Designing a minibinder against a VOC domain-containing protein

The binder covers a patch of helix, strand and loops on its target, a VOC domain-containing protein. The patch mixes hydrophobic side chains with polar groups and positive charges. Every outcome below is predicted from a computed structure of the two proteins together, and nothing is measured.

Target sequence: MELKFSHVDVLVQDLEAACAYYARILKARISRTQVWERGGLHVRYAVALIGQERFMLVQPLAGNLKQLLDCAGEGMIYRHCYSTPDIEFAYDELIASGVQPEDENGNPLARADLQSPSGTRILWLPKQFGHFSIEILEERTLEAFIEGAFA

Starting binder, 67 residues: HLSRRELNQIHYALAIELLDLLERNMSAEEKAAAHGGGDPADQARIRELQQKIAETMQQIKEVKAQL

In silico complex, binder last:
């Protein structure tokens, strides 16, 4: 599969404060703030461009990420995110290598569920094969989403 | 006797494992049922990780107070 590094996800307690800090101190370009509420997740987020690197600053309001924030504190990178031009090929290559891709809840992701019309297609690696959480996203829809956040 | 860097590394590893368990125990069906879900072994490990994270954060605080 072809992989490009896309961004990391960072837990923050106060999204506006974090955005203002990085914009002031590191001259980061900051996208619009947006809200994601789906499947028990309720987060506010923005994309920050710092020295050509992309960061997703995430303020959880409820759900698992809120529990993590309350327990472990802010500022941690909790996910490394890569993109691929052909996510079906990436899925099939992982299966052929003996790796079962997962959904957002850590359940086995069926190939049929990868075809979901839910916007950007995403798969996660099982943590047995790595020391940190890795997600792989479809490049075309991810890049359109990030570009739109800065519009 | 661990350095601040070593304590931060332990804290990060514990937090990532905690996130993994929280995600795996919050299926869409369990969220809809919302009454007692989760694997008992995972719930026990979640509580253990929360305690270890709290202890590690306290150790980091103590090291910072020495600076």
């Amino acid at each position: 599969m072809e992989l490009k590094f896309s961004h990391v996800d960072v837990l923050v307690q106060d999204l506006e404060a974090a955005c203002a800090y990085y914009a002031r101190i590191l001259k980061a370009r900051i996208s619009r703030t947006q809200v994601w509420e789906r499947g028990g997740l309720h987060v506010r987020y923005a994309v920050a461009l710092i020295g050509q690197e992309r960061f997703m600053l995430v303020q959880p309001l409820a759900g698992n990420l809120k529990q993590l924030l309350d327990c472990a504190g802010e500022g941690m990178i909790y996910r490394h995110c890569y993109s691929t031009p052909d996510i079906e090929f990436a899925y099939d290559e992982l299966i052929a290598s003996g790796v079962q891709p997962e959904d957002e809840n850590g359940n086995p992701l069926a190939r049929a569920d990868l075809q979901s019309p839910s916007g950007t297609r995403i798969l996660w690696l099982p943590k047995q094969f790595g020391h940190f959480s890795i997600e792989i996203l479809e490049e075309r829809t991810l890049e359109a989403f990030i570009e739109g956040a800065f519009a | 006797h661990l350095s601040r860097r070593e304590l931060n590394q332990i804290h990060y590893a514990l937090a990532i494992e905690l996130l993994d368990l929280l995600e795996r125990n919050m299926s869409a069906e369990e969220k809809a049922a919302a009454h007692g879900g989760g694997d008992p072994a995972d719930q026990a490990r979640i509580r253990e990780l929360q305690q270890k994270i709290a202890e590690t954060m306290q150790q980091i605080k103590e090291v910072k107070a020495q600076l």

The binder's first helix lays A15, I16, L18 and L19 across target L68, C71, M76 and Y78, while its second helix reaches target C71 and A72. Each variant edits the baseline, the best binder so far, and its edits carry forward only if it becomes the new baseline. Edits lie in the first helix unless noted.

1. Problem: What does Y to F at position 12 do? Solution: The modelled interaction gets weaker. Binder Y12 rests against target M76 and hydrogen-bonds to the backbone of target I77, whereas the variant cannot be placed reliably. Phenylalanine keeps the ring but lacks the hydroxyl, which suggests that the hydrogen bond matters.

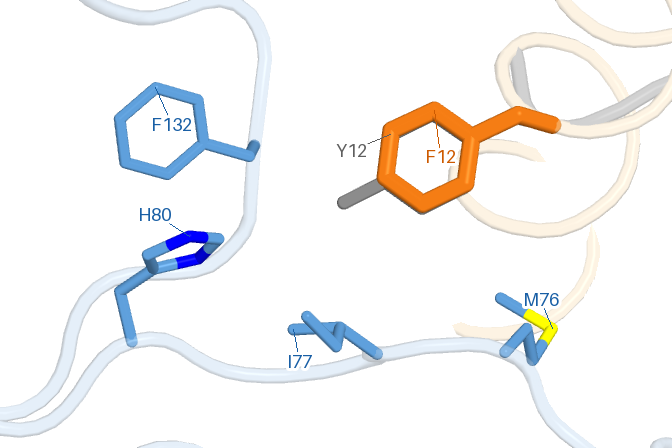
Y to F at position 12 is overlaid on the baseline pose near target M76 and I77, with the old side chain gray, the new one orange and target residues blue. In every panel, a dashed line is a polar contact in that particular model; the text goes by what most predictions agree on, which may be fewer bonds.

2. Problem: How does E to I at position 23 fare? Solution: It weakens the modelled interaction. Binder E23 forms a salt bridge with target R79, and with isoleucine the binding arrangement becomes uncertain. A hydrophobic side chain probably suits this polar site poorly.

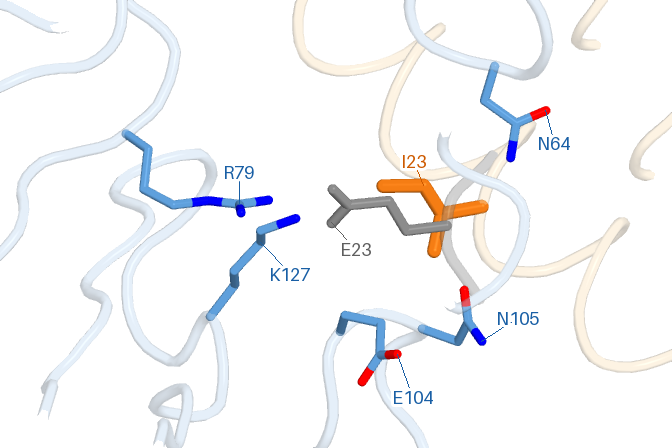
E to I at position 23 is shown with target N64, R79 and K127.

3. Problem: What follows from L to E at position 22 with E to Q at position 23? Solution: The modelled interaction is weaker. In the baseline, binder L22 lies against target N64 and Q67, beside the salt bridge from binder E23. The variant has no dependable placement. Either adding charge at 22 or removing it at 23 could be responsible.

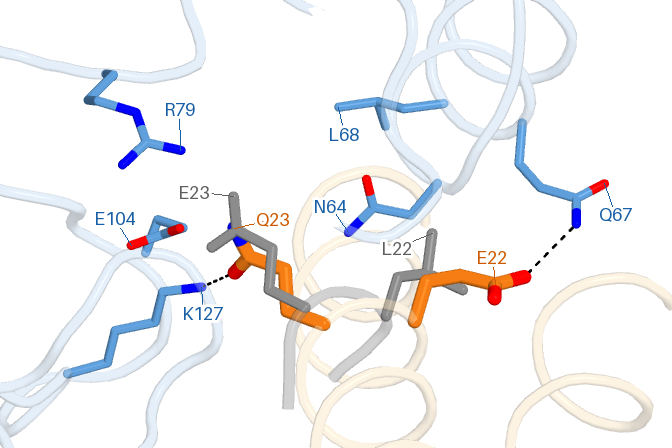
L to E at position 22 and E to Q at position 23 appear with target N64, Q67 and R79.

4. Problem: What about E to D at position 23? Solution: The modelled interaction is essentially unchanged, so the baseline stays. Binder D23 keeps the salt bridge to target R79 and adds a hydrogen bond to target N64. The shorter acid seems an adequate substitute here.

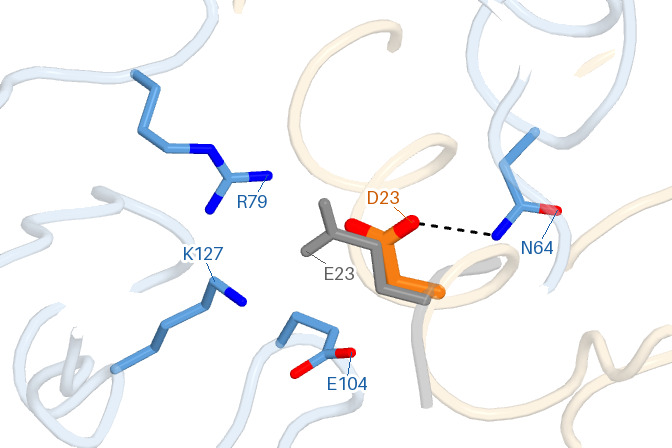
E to D at position 23 is shown beside target N64 and R79.

5. Problem: What is the effect of H to M at position 11? Solution: A weaker modelled interaction results. Binder H11 touches target A72 and hydrogen-bonds to its backbone. Methionine cannot donate such a bond, which may explain why the variant's position on the target is uncertain.

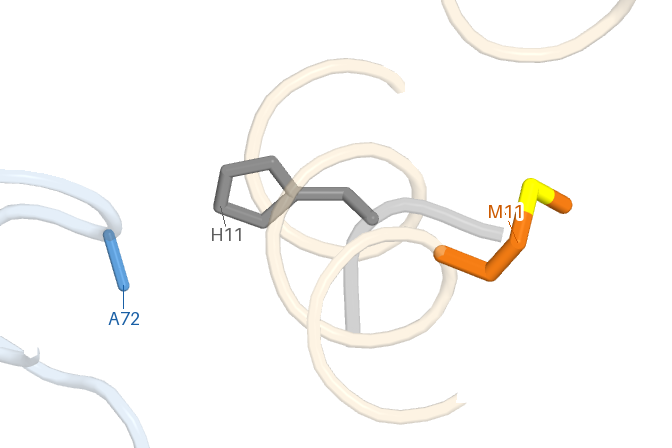
H to M at position 11 is shown beside target A72.

6. Problem: How does I to M at position 16 fare? Solution: The modelled interaction gets stronger, and M16 joins the baseline. Both side chains sit against target M76 and Y78, so the contacts alone do not explain the gain. Flexible, unbranched methionine may fit this hydrophobic surface more closely.

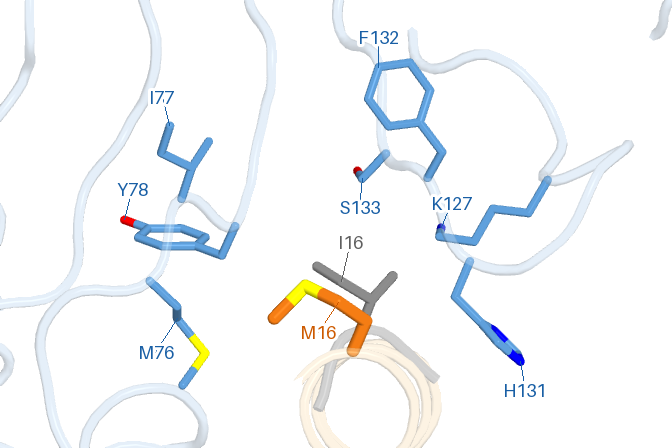
I to M at position 16 appears among target M76, Y78 and H131.

7. Problem: What happens with E to N at position 17 plus E to H at position 29? Solution: The modelled interaction becomes much weaker. Binder E17 touches target H131, while binder E29 has no lasting partner, and the variant yields no trustworthy arrangement. Position 17 is the likelier cause, although the edits are not separated.

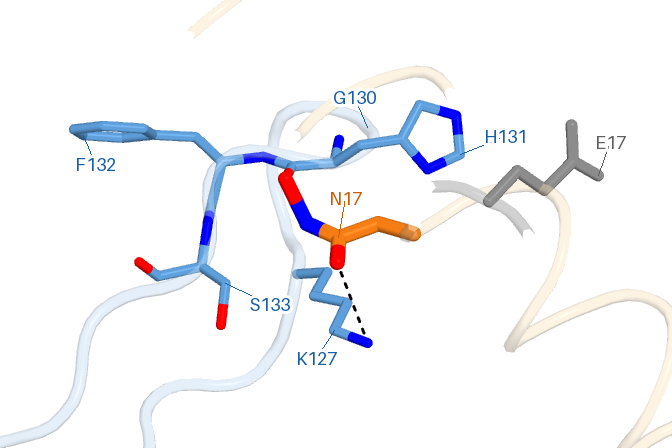
E to N at position 17 is shown near target K127, H131 and F132.

8. Problem: What does L to Y at position 22 do? Solution: It strengthens the modelled interaction, giving a baseline with M16 and Y22. Tyrosine keeps leucine's contacts with target N64 and Q67 and also reaches target L68, and a backbone hydrogen bond to N64 appears. Elsewhere, binder M16, M26 and E30 gain contacts with target H131, N105 and N107 respectively, while binder H11, S27 and Q50 lose some packing. The gain may come from the larger ring or from this wider adjustment.

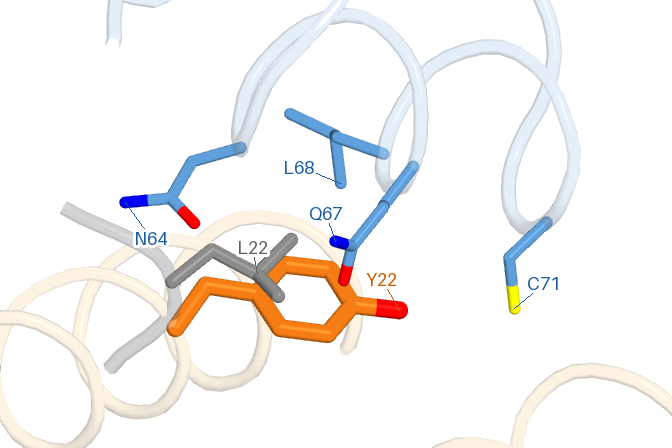
L to Y at position 22 appears with target N64, Q67 and L68.

9. Problem: What comes of E to D at position 23 with R to E at position 45, in the second helix? Solution: The modelled interaction weakens. In this baseline, binder E23 forms salt bridges with target R79 and K127, which D23 trades for a hydrogen bond to target N64. Neither residue at binder position 45 engages the target consistently, so suspicion falls on the lost bridges.

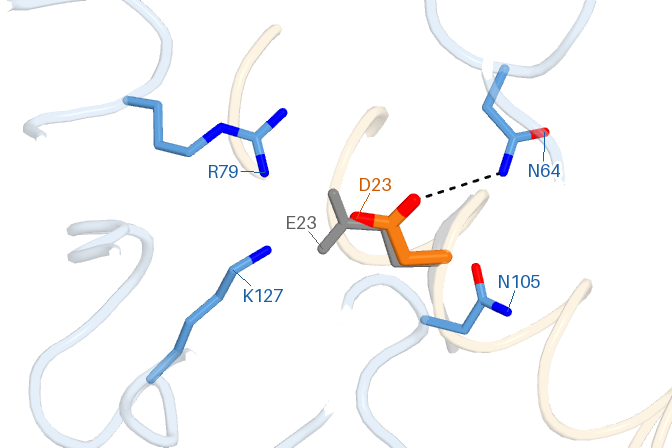
E to D at position 23 is shown with target N64, R79 and K127.

10. Problem: What does E to D at position 23 do alone on this baseline? Solution: Again the modelled interaction is weaker. The same exchange of salt bridges for a hydrogen bond occurs, so the loss does not require the edit at 45. Aspartate is tolerated in variant 4, which suggests that its shorter reach matters differently once binder M16 and Y22 are present.

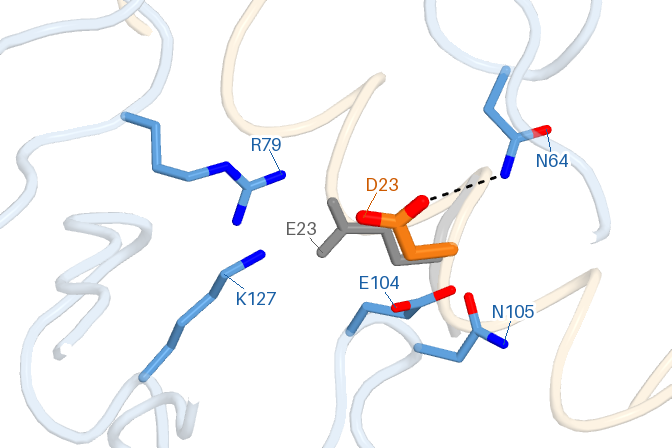
E to D at position 23 appears among target N64, R79, N105 and K127.

11. Problem: How does E to N at position 23 compare with the baseline? Solution: It gives a weaker modelled interaction. Binder N23 hydrogen-bonds to target N64 and touches target N105, but the salt bridges disappear, as does a hydrogen bond from binder E30 to target N105. The neutral amide's contacts apparently fail to cover those losses.

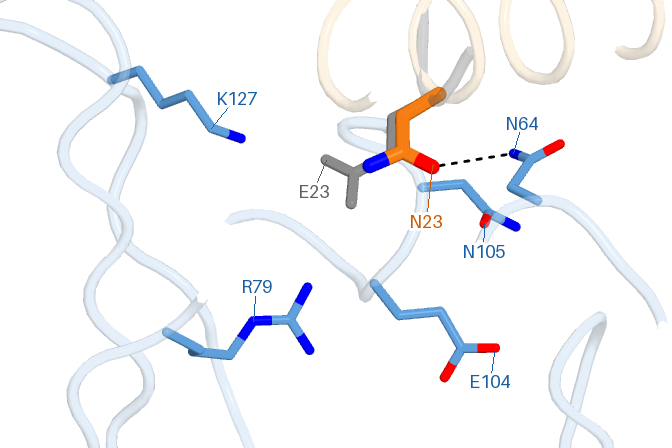
E to N at position 23 is shown near target N64, R79 and N105.

12. Problem: What follows from N to R at position 8? Solution: The modelled interaction holds about level, and the edit is not kept. Neither side chain has a stable target partner, which probably explains the indifference. Binder M16 loses contact with target H131 at no evident cost.

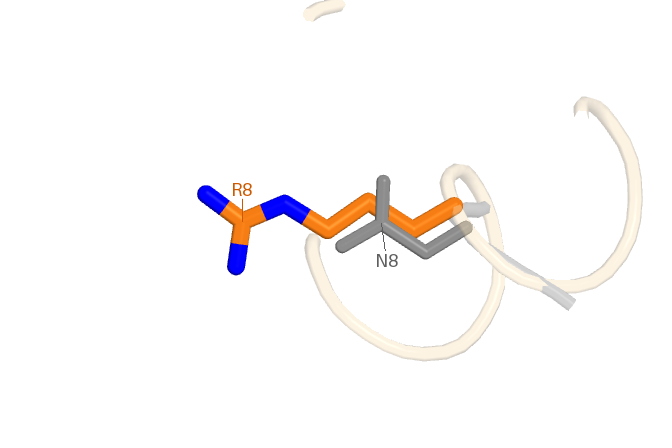
N to R at position 8 is shown with no target residue close enough to draw.

13. Problem: What about H to I at position 11 with E to T at position 17? Solution: The modelled interaction gets far weaker. Binder H11 normally hydrogen-bonds to the backbone of target A72 and binder E17 meets target H131, but this variant cannot be positioned with confidence. Both replacements branch near the backbone, which helices tend to disfavor. Neither edit can be blamed alone.

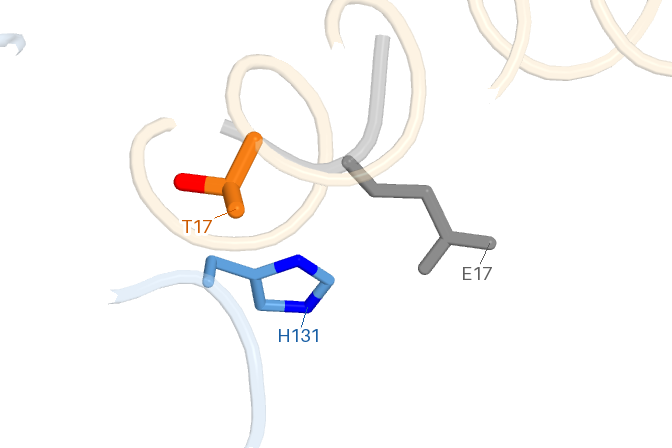
E to T at position 17 is overlaid on the baseline pose beside target H131.

14. Problem: What does D to E at position 20 do? Solution: It greatly weakens the modelled interaction. Binder E20 still touches target K127 and adds a hydrogen bond to target H131. Binder H11, Q50 and I53 gain contacts around target C71 and A72, while binder M16 loses target H131, and binder M26 and E30 lose target N105. The longer acid may shift the binder unfavorably, though the contacts do not clearly explain so large a loss.

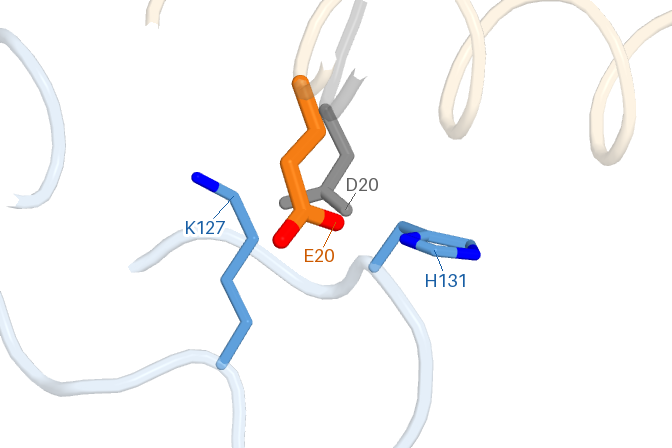
D to E at position 20 appears with target K127 and H131.

15. Problem: What happens with Y to L at position 22 plus E to D at position 23? Solution: The modelled interaction grows stronger, and both edits enter the baseline alongside M16. Binder L22 keeps the contacts with target N64 and Q67 but gives up target L68. Binder D23 replaces the salt bridges with a hydrogen bond to target N64 and contact with target N105, and binder E30 loses its bond to target N107. These contacts do not readily explain a gain. Since D23 is unfavorable beside Y22, the neighboring positions appear to act together.

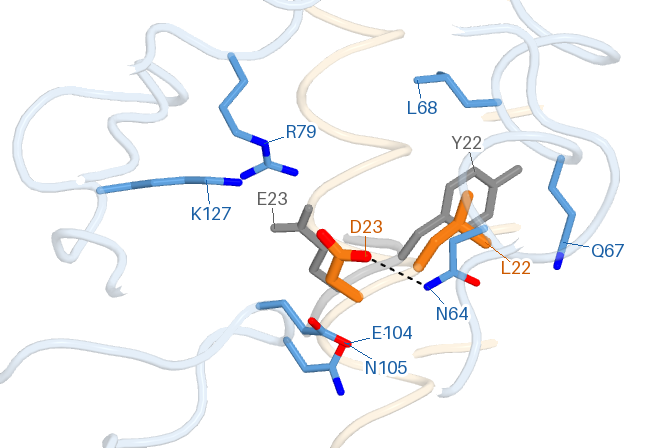
Y to L at position 22 and E to D at position 23 appear with target N64, Q67, R79 and N105.

16. Problem: How does E to D at position 17 with L to A at position 22 fare? Solution: A much weaker modelled interaction follows. Both edits shorten interface side chains, with binder E17 facing target H131 and binder L22 facing target N64 and Q67. No reliable arrangement emerges, and lost reach at either site could be the reason.

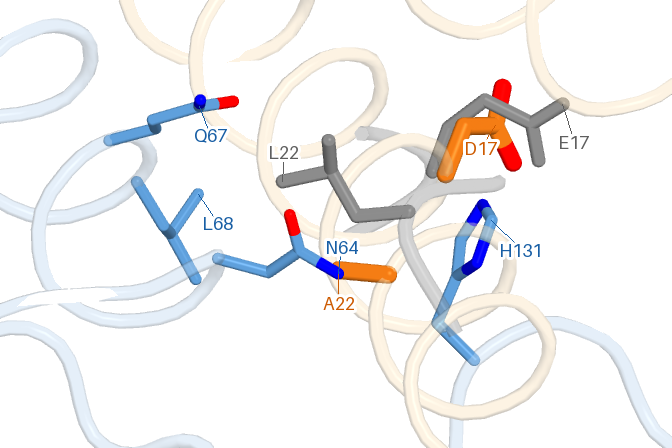
E to D at position 17 and L to A at position 22 are shown with target N64, Q67 and H131.

17. Problem: What is the effect of Y to M at position 12? Solution: The modelled interaction weakens sharply. Methionine has neither the ring nor the hydroxyl of binder Y12, which contacts target M76 and the backbone of target I77, and the variant's placement is unresolved. Together with variant 1, this suggests that hydrophobicity alone is insufficient here.

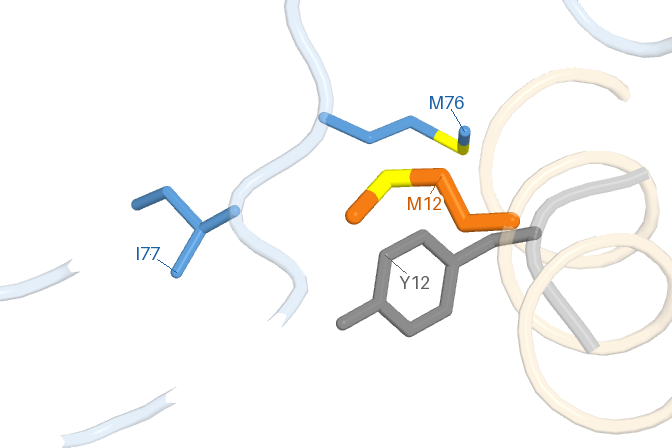
Y to M at position 12 is shown beside target M76 and I77.

The best design overall is variant 15, whose modelled interaction is far stronger than the starting binder's and whose interface is predicted with confidence. Its net edits are I to M at position 16 and E to D at position 23.

Final binder: HLSRRELNQIHYALAMELLDLLDRNMSAEEKAAAHGGGDPADQARIRELQQKIAETMQQIKEVKAQL

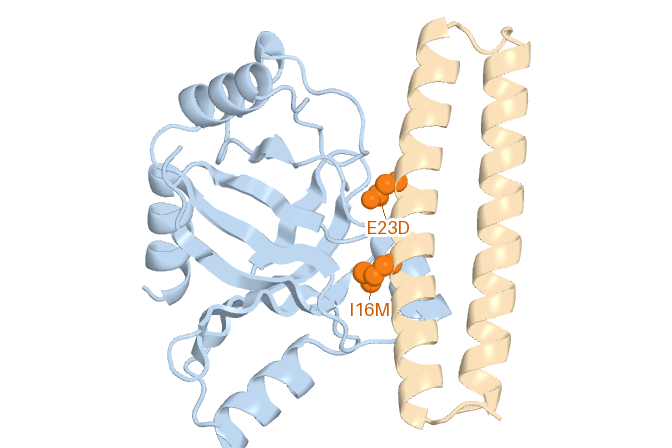
The whole final complex shows the target in pale blue and the binder in pale orange, with side chains that differ from the start as orange spheres.

The predictions favor a helix with a hydrophobic center and specific polar contacts on either side. Binder A15, M16, L18 and L19 cover target L65, L68, C71, M76 and Y78, with methionine preferred to isoleucine at 16. On one side, binder H11 and Y12 supply rings that hydrogen-bond to the target backbone. Binder D20 pairs with target K127, and binder E17 meets target H131, although E17 is only ever edited alongside another position. On the other side, the favored combination is binder L22 with D23 near target N64, while tyrosine at 22 does better with the longer E23. In the second helix, binder M57, I60 and K64 add contacts around target C71 and A72 that no edit tests.

The predictions argue against removing the hydrogen-bonding groups at binder positions 11 and 12, lengthening the acid at 20, placing an uncharged residue at 23, or shortening 17 and 22 together. They favor choosing positions 22 and 23 as a pair.